# Shaping a nanobody against an Aeribacillus thioredoxin-like protein

The target is a thioredoxin-like fold domain-containing protein from Aeribacillus, possibly a single domain of it.

Target sequence: MDLIQTMTKDLPWLNVPKNGHDFPSSNRLLFYFWSISCPYCSELTDQLLEETVNLETFHVIAVHVPYTAEEKSLELVKTRVEEKKITIPVVLDQNYEIAQSFGIQGIPAFCLVNQQMKKELLTMGEEGFHKMMKKIKQLK

Starting nanobody (VHH) sequence: QVQLVESGGGLVQAGGSLRLSCAASGFHSAHFNMYWYRQAPGKEREWVAAIMFFGGRTEYADSVKGRFTISRDNAKNTVYLQMNSLKPEDTAVYYCYVPIDRDYWGQGTQVTVSA

Predicted complex (target, then binder):
């Protein structure tokens, strides 16, 4: 948990609780790396939200990785998040440090992190999405 | 199906230039890190250059810095390697590479630099 706060220090967030953006250390975290200009991400975001809406032992965090300098704009990302009705927490990785720390090779990408903050599975692309959804269902 | 097809190799004299192309299909290459590797006869495949899916960032092996430039044209779904001031040591098969759900390699294109 402290690692998440350190990693995201001074970065903008969307859709976080008014009393903070702490995530319980007893749950796994699913990091979803995406951008507003990624065509596959538009469709997969909807599927991800459907597949994860009722998971009690996971928290899903969307990490927006700007493709262009214009996509660093909080206002632009906020508008698109609202248009797509994305309700999960979104952190804006404006300096690419989260993506680099996770070793992300492209988007969409999905990284499952256990309660000890260790990466359990990192997948990318459409096939990576399906592999991750299978993994999550096995861990229920 | 993810496919990578390299072209633009050939025979060139030392000091010359070539531009390699990697035509991608089955995915949007703009949103993935794309890499060039090369393999000389009897040697291990070695990394040459990378273009990142973010920030316009490029990276190069020390042996090619200042001589090679990686770029992309997203409208054509194509990645390029501009090779200038070529040396005989640059002689190799050049491969395009993308890591997605697995490693995808192109067929390679031969570059031969004569003394």
């Amino acid at each position: 948990m402290d690692l998440i706060q350190t990693m995201t220090k001074d970065l903008p967030w969307l859709n976080v609780p008014k009393n903070g953006h702490d995530f319980p250390s007893s749950n796994r975290l699913l990091f979803y790396f995406w951008s507003i200009s990624c065509p596959y991400c538009s469709e997969l975001t909807d599927q991800l939200l459907e597949e994860t809406v009722n998971l009690e032992t996971f928290h899903v965090i969307a990490v927006h990785v700007p493709y262009t300098a214009e996509e660093k704009s909080l206002e632009l990302v906020k508008t698109r998040v609202e248009e797509k009705k994305i309700t999960i927490p979104v952190v804006l990785d404006q300096n690419y440090e989260i993506a680099q720390s996770f070793g992300i090779q492209g988007i969409p990408a999905f990284c499952l992190v256990n309660q000890q903050m260790k990466k359990e599975l990192l997948t990318m692309g459409e096939e990576g999405f399906h592999k991750m959804m299978k993994k999550i269902k096995q861990l229920k | 199906q993810v496919q990578l097809v390299e072209s633009g190799g050939g025979l060139v004299q030392a000091g010359g230039s070539l531009r390699l192309s990697c035509a991608a299909s089955g995915f949007h290459s703009a949103h993935f890190n794309m890499y060039w590797y090369r393999q000389a006869p009897g040697k291990e495949r070695e990394w040459v250059a990378a273009i990142m899916f973010f920030g316009g960032r490029t990276e190069y092996a020390d042996s090619v810095k200042g001589r090679f430039t990686i770029s992309r044209d997203n409208a054509k779904n194509t990645v390029y390697l501009q090779m200038n001031s070529l040396k005989p040591e640059d002689t190799a098969v050049y491969y395009c590479y993308v890591p997605i759900d697995r490693d995808y390699w192109g067929q390679g294109t031969q570059v031969t630099v004569s003394a």

The site consists mostly of loops: the target's Ser37 and Cys38, Val65 to Tyr67, Tyr96, Ile104 to Pro108, and Gly125. Helices contribute Pro39, Gln100 and Glu127, and a strand contributes Met124. Numbering runs sequentially along each chain and follows no antibody scheme.

All structures and binding effects here are computed, and none is measured. Each variant carries replacements in the binder and is compared with the template, the best design up to that point.

## Around the target's Gln105 and the rim of the site

What would you expect from p.Gly55Ser+p.Pro99Ala? Expect weaker binding, in the prediction. In CDR2, Ser55 settles against the target's Tyr96, which glycine only brushes. In CDR3, however, Ala99 merely grazes the target's Gln105 and Met124, whereas proline rests on Gln105. The binder's Asn33 also loses a hydrogen bond to Gln105. A looser hold on that glutamine may outweigh the new contact, though the two replacements cannot be judged separately.

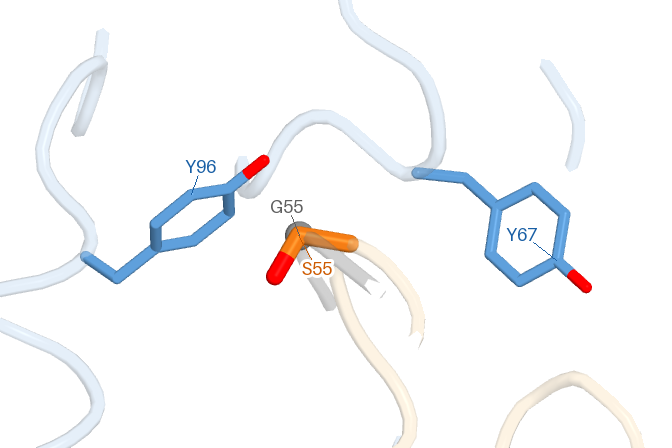
The p.Gly55Ser replacement near the target's Tyr67 and Tyr96, with the old side chain gray, the new one orange and target residues blue. Here and below, any dashes link polar atoms that lie close in one sampled model; a bond that most other predictions lack is treated as absent in the text.

Does p.Asn33Ile lose or gain affinity? It is predicted to lose a great deal, and no reliable bound arrangement emerges. Asn33, in CDR1, lies against the target's Gln105 and hydrogen-bonds to it both backbone to backbone and through a side chain. Isoleucine has no polar side-chain group and branches close to the backbone, so it probably suits this close pairing poorly.

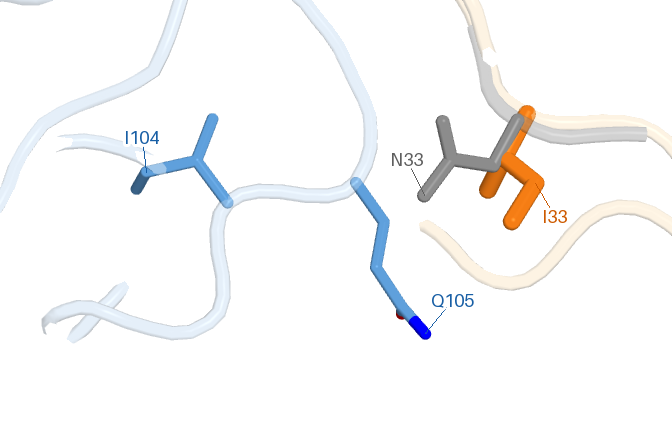
The p.Asn33Ile replacement beside the target's Ile104 and Gln105.

Is p.Pro99Asn+p.Asp101Lys bad news for binding? Yes, very bad news according to the model, which cannot place this variant with confidence. In the template, these CDR3 positions touch the target's Gln105 and Glu127, respectively. Lysine might seem a natural partner for glutamate, but that opportunity does not rescue the pair. Which replacement does the damage is unresolved.

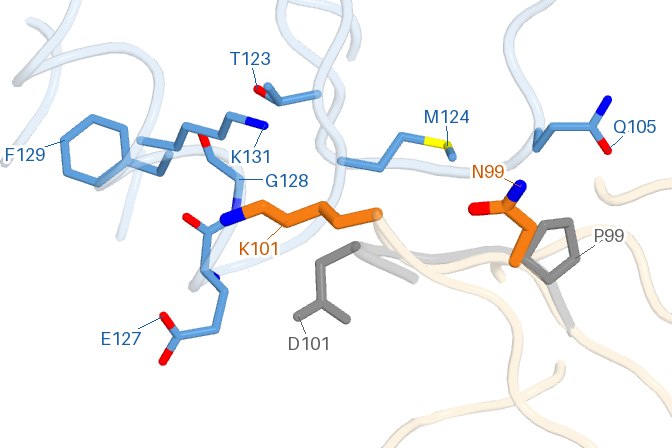
The p.Pro99Asn+p.Asp101Lys variant laid onto the earlier design's pose, near target residues including Gln105, Met124 and Glu127.

What should we expect from p.Tyr35Lys? Predicted binding is roughly unchanged. Tyr35, at the end of CDR1, hydrogen-bonds to the target's Gln105, while lysine hardly reaches it. This particular bond therefore seems dispensable. The template keeps its tyrosine.

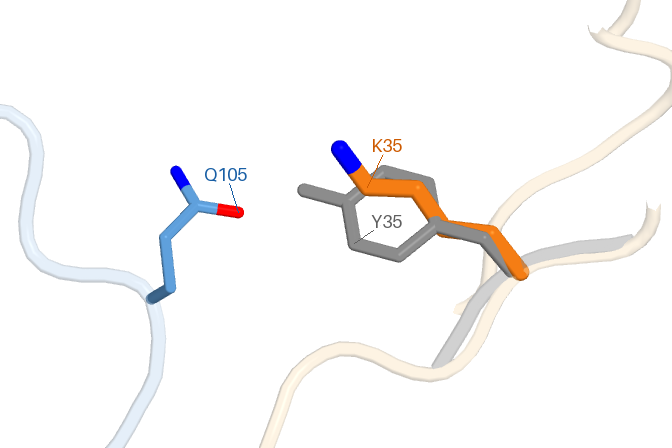
The p.Tyr35Lys replacement next to the target's Gln105.

## The aromatic side chains facing the target's loops

Does affinity rise or fall with p.Phe53Pro? It falls steeply in the prediction, leaving no trustworthy model of the complex. Phe53, in CDR2, spreads across the target's Val65 and the whole stretch from Ile104 to Ile107. Proline cannot cover that largely nonpolar surface, and its constrained backbone may also distort the binder's loop.

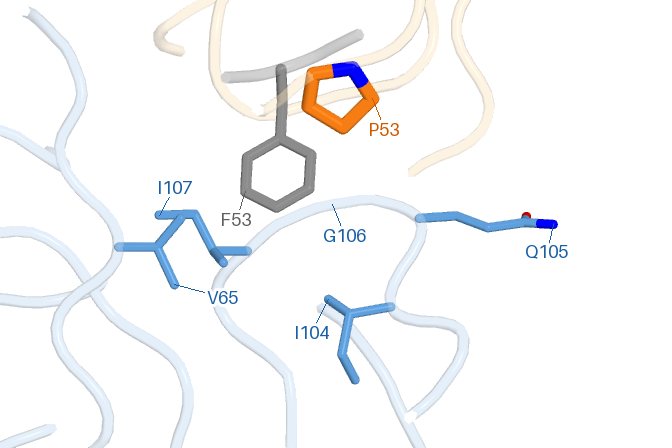
The p.Phe53Pro replacement with the target's Val65 and Ile104 to Ile107.

Is p.Phe32Trp bad news for the binder? No, the model makes it good news. Phe32, in CDR1, rests only on the target's Gly106. Tryptophan keeps that contact and extends to Gln105, Ile107, Met124 and Gly125. Glycines leave the backbone exposed, and the broader flat ring probably gains by lying across it. This variant becomes the template.

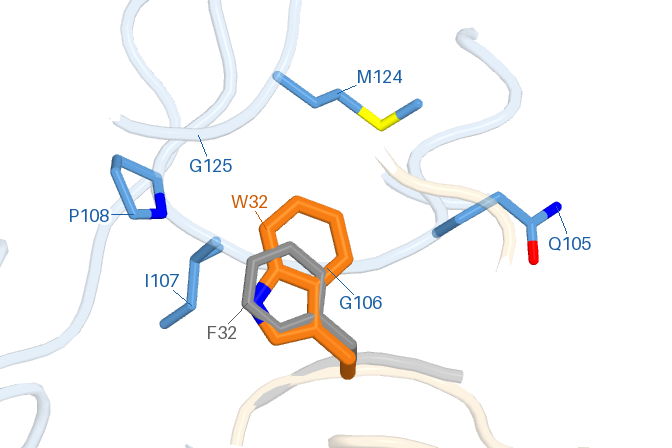
The p.Phe32Trp replacement with the target's Gln105 to Pro108, Met124 and Gly125.

What would you expect of p.Trp32Val+p.Phe53Asn? Expect far weaker computed binding, with no dependable docking arrangement. The template's rings in CDR1 and CDR2 both cover the target's Gln105 to Ile107. Valine is much smaller than tryptophan, and asparagine is smaller and more polar than phenylalanine. Together they probably strip away the central packing, though each one's share is unknown.

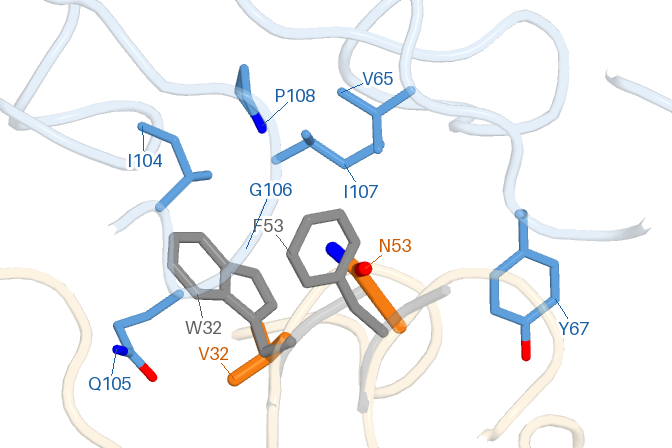
The p.Trp32Val+p.Phe53Asn variant laid onto the earlier design's pose, near the target's Val65, Tyr67 and Ile104 to Pro108.

Does p.Trp32Tyr+p.Phe54Tyr gain or lose against the template? It loses predicted affinity. Tyr32 retreats to the target's Gly106 alone, much like the original phenylalanine. In CDR2, Tyr54 stays on the target's Tyr96 but gives up the packing that Phe54 makes with Gln100. Both positions remain aromatic, yet both cover less of the target.

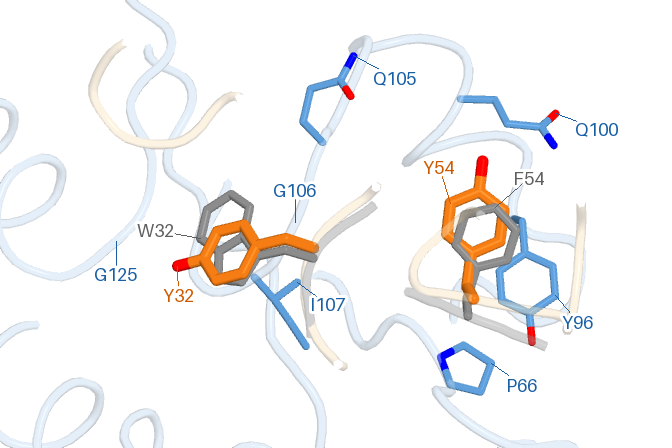
The p.Trp32Tyr+p.Phe54Tyr pair amid target residues including Tyr96, Gln100, Gly106 and Gly125.

Does p.Tyr35Trp+p.Ile100Leu spell trouble for binding? Yes, serious trouble is predicted. Trp35 loses tyrosine's hydrogen bond and only skims the target's Gln105. In CDR3, Leu100 is as marginal a neighbor of the target's Met124 as isoleucine is. The contacts do not explain so large a drop, since lysine at position 35 gives up the same bond at no clear cost.

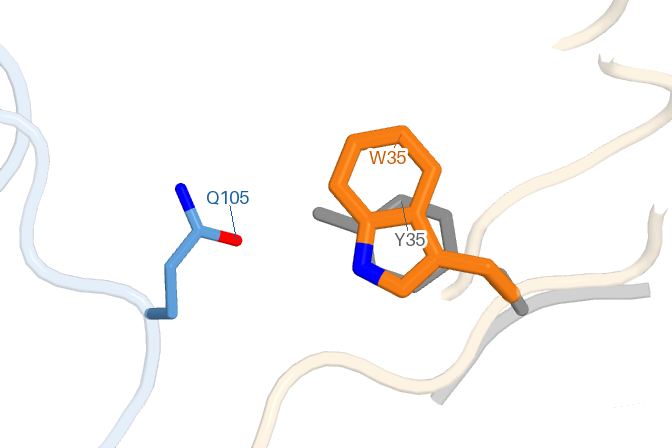
The p.Tyr35Trp replacement beside the target's Gln105.

What would you expect from p.Phe54Tyr alone? Expect about the same modelled binding. Tyr54 stays on the target's Tyr96, adds Val65, and trades packing on Gln100 for a hydrogen bond to it. The binder's Arg57 also comes to rest on Tyr96. These changes bring no clear benefit, so Phe54 stays. The result suggests that the loss with p.Trp32Tyr+p.Phe54Tyr comes mainly from position 32.

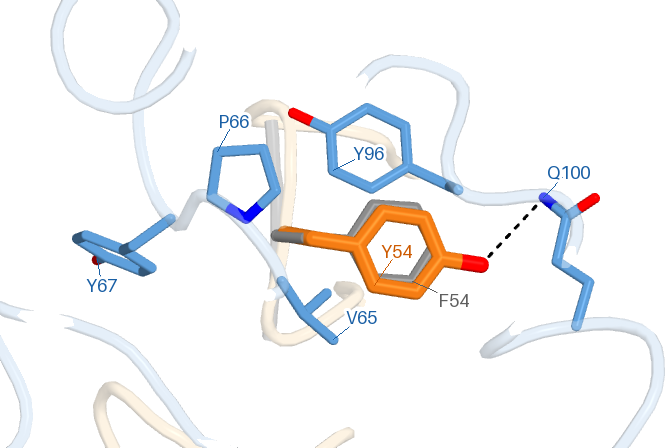
The p.Phe54Tyr replacement with the target's Val65 to Tyr67, Tyr96 and Gln100.

## From the Cys38 and Tyr67 patch across the interface

Does p.His31Phe+p.Met52Arg lose or gain affinity? It gains, by the calculation. In CDR1, Phe31 keeps histidine's packing on the target's Cys38, Tyr67 and Ile107 and its backbone hydrogen bond with Ile107, while also reaching Ser37 and Pro39. Position 52, in CDR2, has no lasting target contact as either methionine or arginine. Elsewhere, the binder's Ala30 gains a backbone hydrogen bond to Tyr67, and its Phe54 picks up Val65.

A nonpolar ring plausibly suits this mostly hydrophobic patch, but neither replacement is tried alone, so the credit belongs to the pair. Both enter the template.

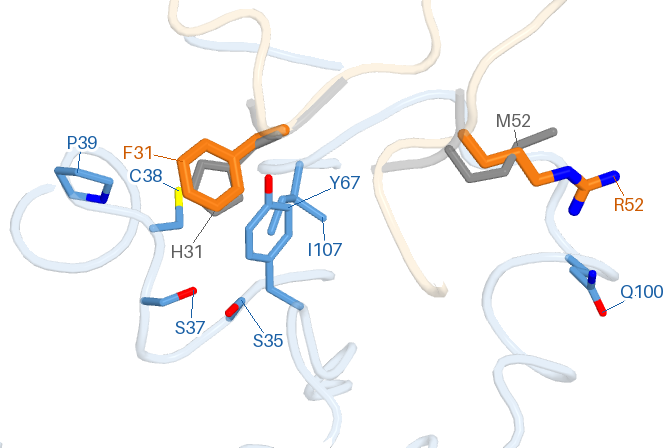
The p.His31Phe+p.Met52Arg pair with target residues including Ser37, Cys38, Pro39, Tyr67 and Ile107.

Is p.Ala30Ser bad news? It is predicted to be neither good nor bad. Either small CDR1 residue sits against the target's Tyr67 and makes the same backbone hydrogen bond to it. The added hydroxyl appears to contribute little, and alanine is retained.

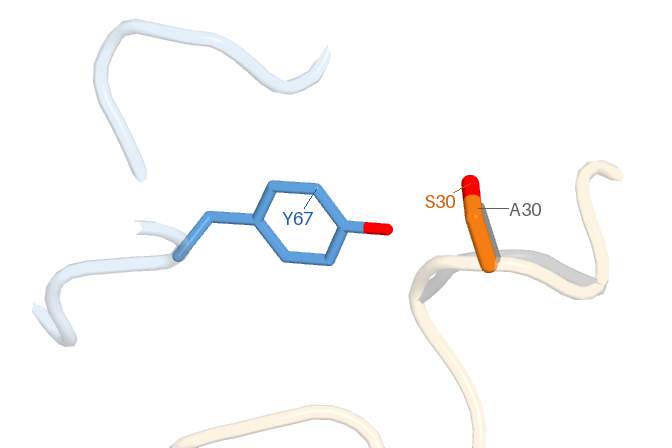
The p.Ala30Ser replacement beside the target's Tyr67.

What should we expect if p.Pro99Leu is applied? Expect little change in computed binding. Leucine preserves this CDR3 position's contact with the target's Gln105 and also leans on Met124. The proline ring thus seems inessential when another side chain can supply the packing. The extra contact earns no clear advantage, and Pro99 remains.

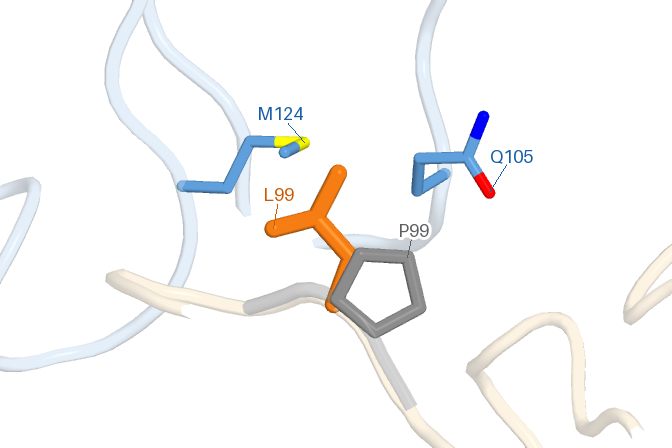
The p.Pro99Leu replacement with the target's Gln105 and Met124.

Is affinity gained or lost with p.Phe31Trp+p.Asn33Gly? Much is lost, the model predicts. Trp31 touches the same target residues as phenylalanine and keeps the backbone bond with Ile107. Gly33 retains the backbone bond with the target's Gln105 but loses the other hydrogen bond and the packing. That loss is a plausible cause, in line with p.Asn33Ile, although a penalty from the bulkier Trp31 cannot be excluded.

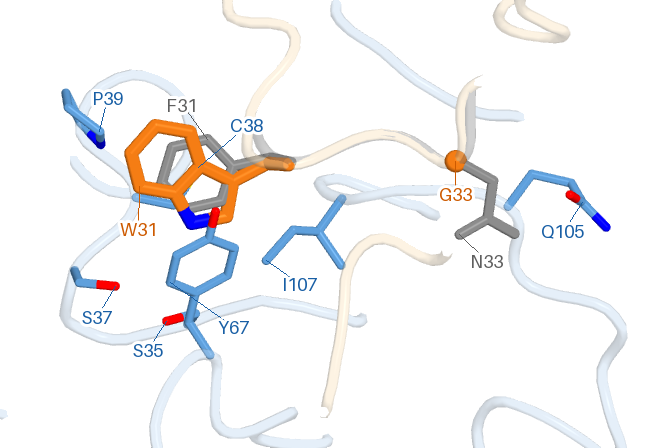
The p.Phe31Trp+p.Asn33Gly pair with target residues including Cys38, Pro39, Tyr67, Gln105 and Ile107.

Is p.Phe54Tyr bad news on the template that now carries Phe31 and Arg52? No, predicted binding is about level. Tyr54 keeps the target's Tyr96 but lets go of Val65 and Gln100, and the binder's Ala30 loses its backbone bond to Tyr67. Tyrosine thus has a similar outcome on two templates despite differing contacts, which cautions against reading much into each peripheral contact. Phe54 is kept.

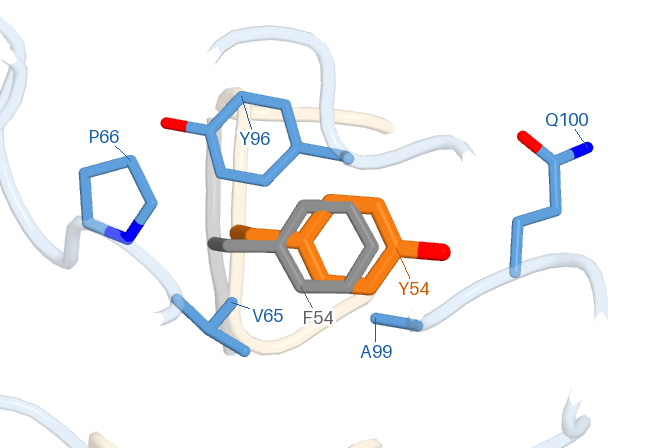
The p.Phe54Tyr replacement with the target's Val65, Pro66, Tyr96, Ala99 and Gln100.

## The whole complex

The best design overall carries p.His31Phe+p.Phe32Trp+p.Met52Arg. It is predicted to bind far better than the starting nanobody, and its interface is modelled with confidence.

Final sequence: QVQLVESGGGLVQAGGSLRLSCAASGFHSAFWNMYWYRQAPGKEREWVAAIRFFGGRTEYADSVKGRFTISRDNAKNTVYLQMNSLKPEDTAVYYCYVPIDRDYWGQGTQVTVSA

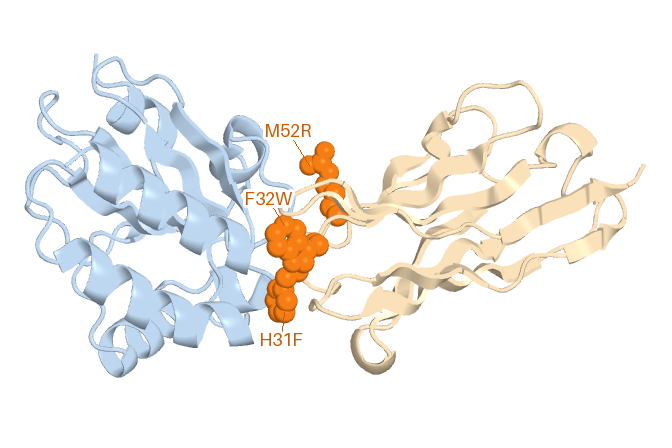
The final complex, with the target pale blue, the binder pale orange and the side chains that differ from the start as orange spheres.

## What this target wants from a binder

The predictions favor a binder that surrounds the target's Ile104 to Ile107 loop with aromatic rings and hydrogen-bonds to its backbone. Binder positions 31, 32, 33 and 53 appear to carry the interface. Position 32 favors tryptophan, broad enough to reach the target's Met124 and Gly125. Position 53 favors keeping phenylalanine over the target's Val65 and Ile104 to Ile107, and position 33 favors asparagine's compact amide against Gln105. Phe31 covers the target's Cys38 patch, with the caveat that its predicted benefit is seen only alongside Arg52.

The edges of the interface look more tolerant. The binder can take alanine or serine at 30, tyrosine or lysine at 35, phenylalanine or tyrosine at 54, and proline or leucine at 99.

The predictions argue against shrinking the rings at 32 and 53, putting proline at 53, or removing the amide at 33. They also disfavor p.Gly55Ser+p.Pro99Ala and, more strongly, p.Pro99Asn+p.Asp101Lys and p.Tyr35Trp+p.Ile100Leu, without singling out either member of any pair.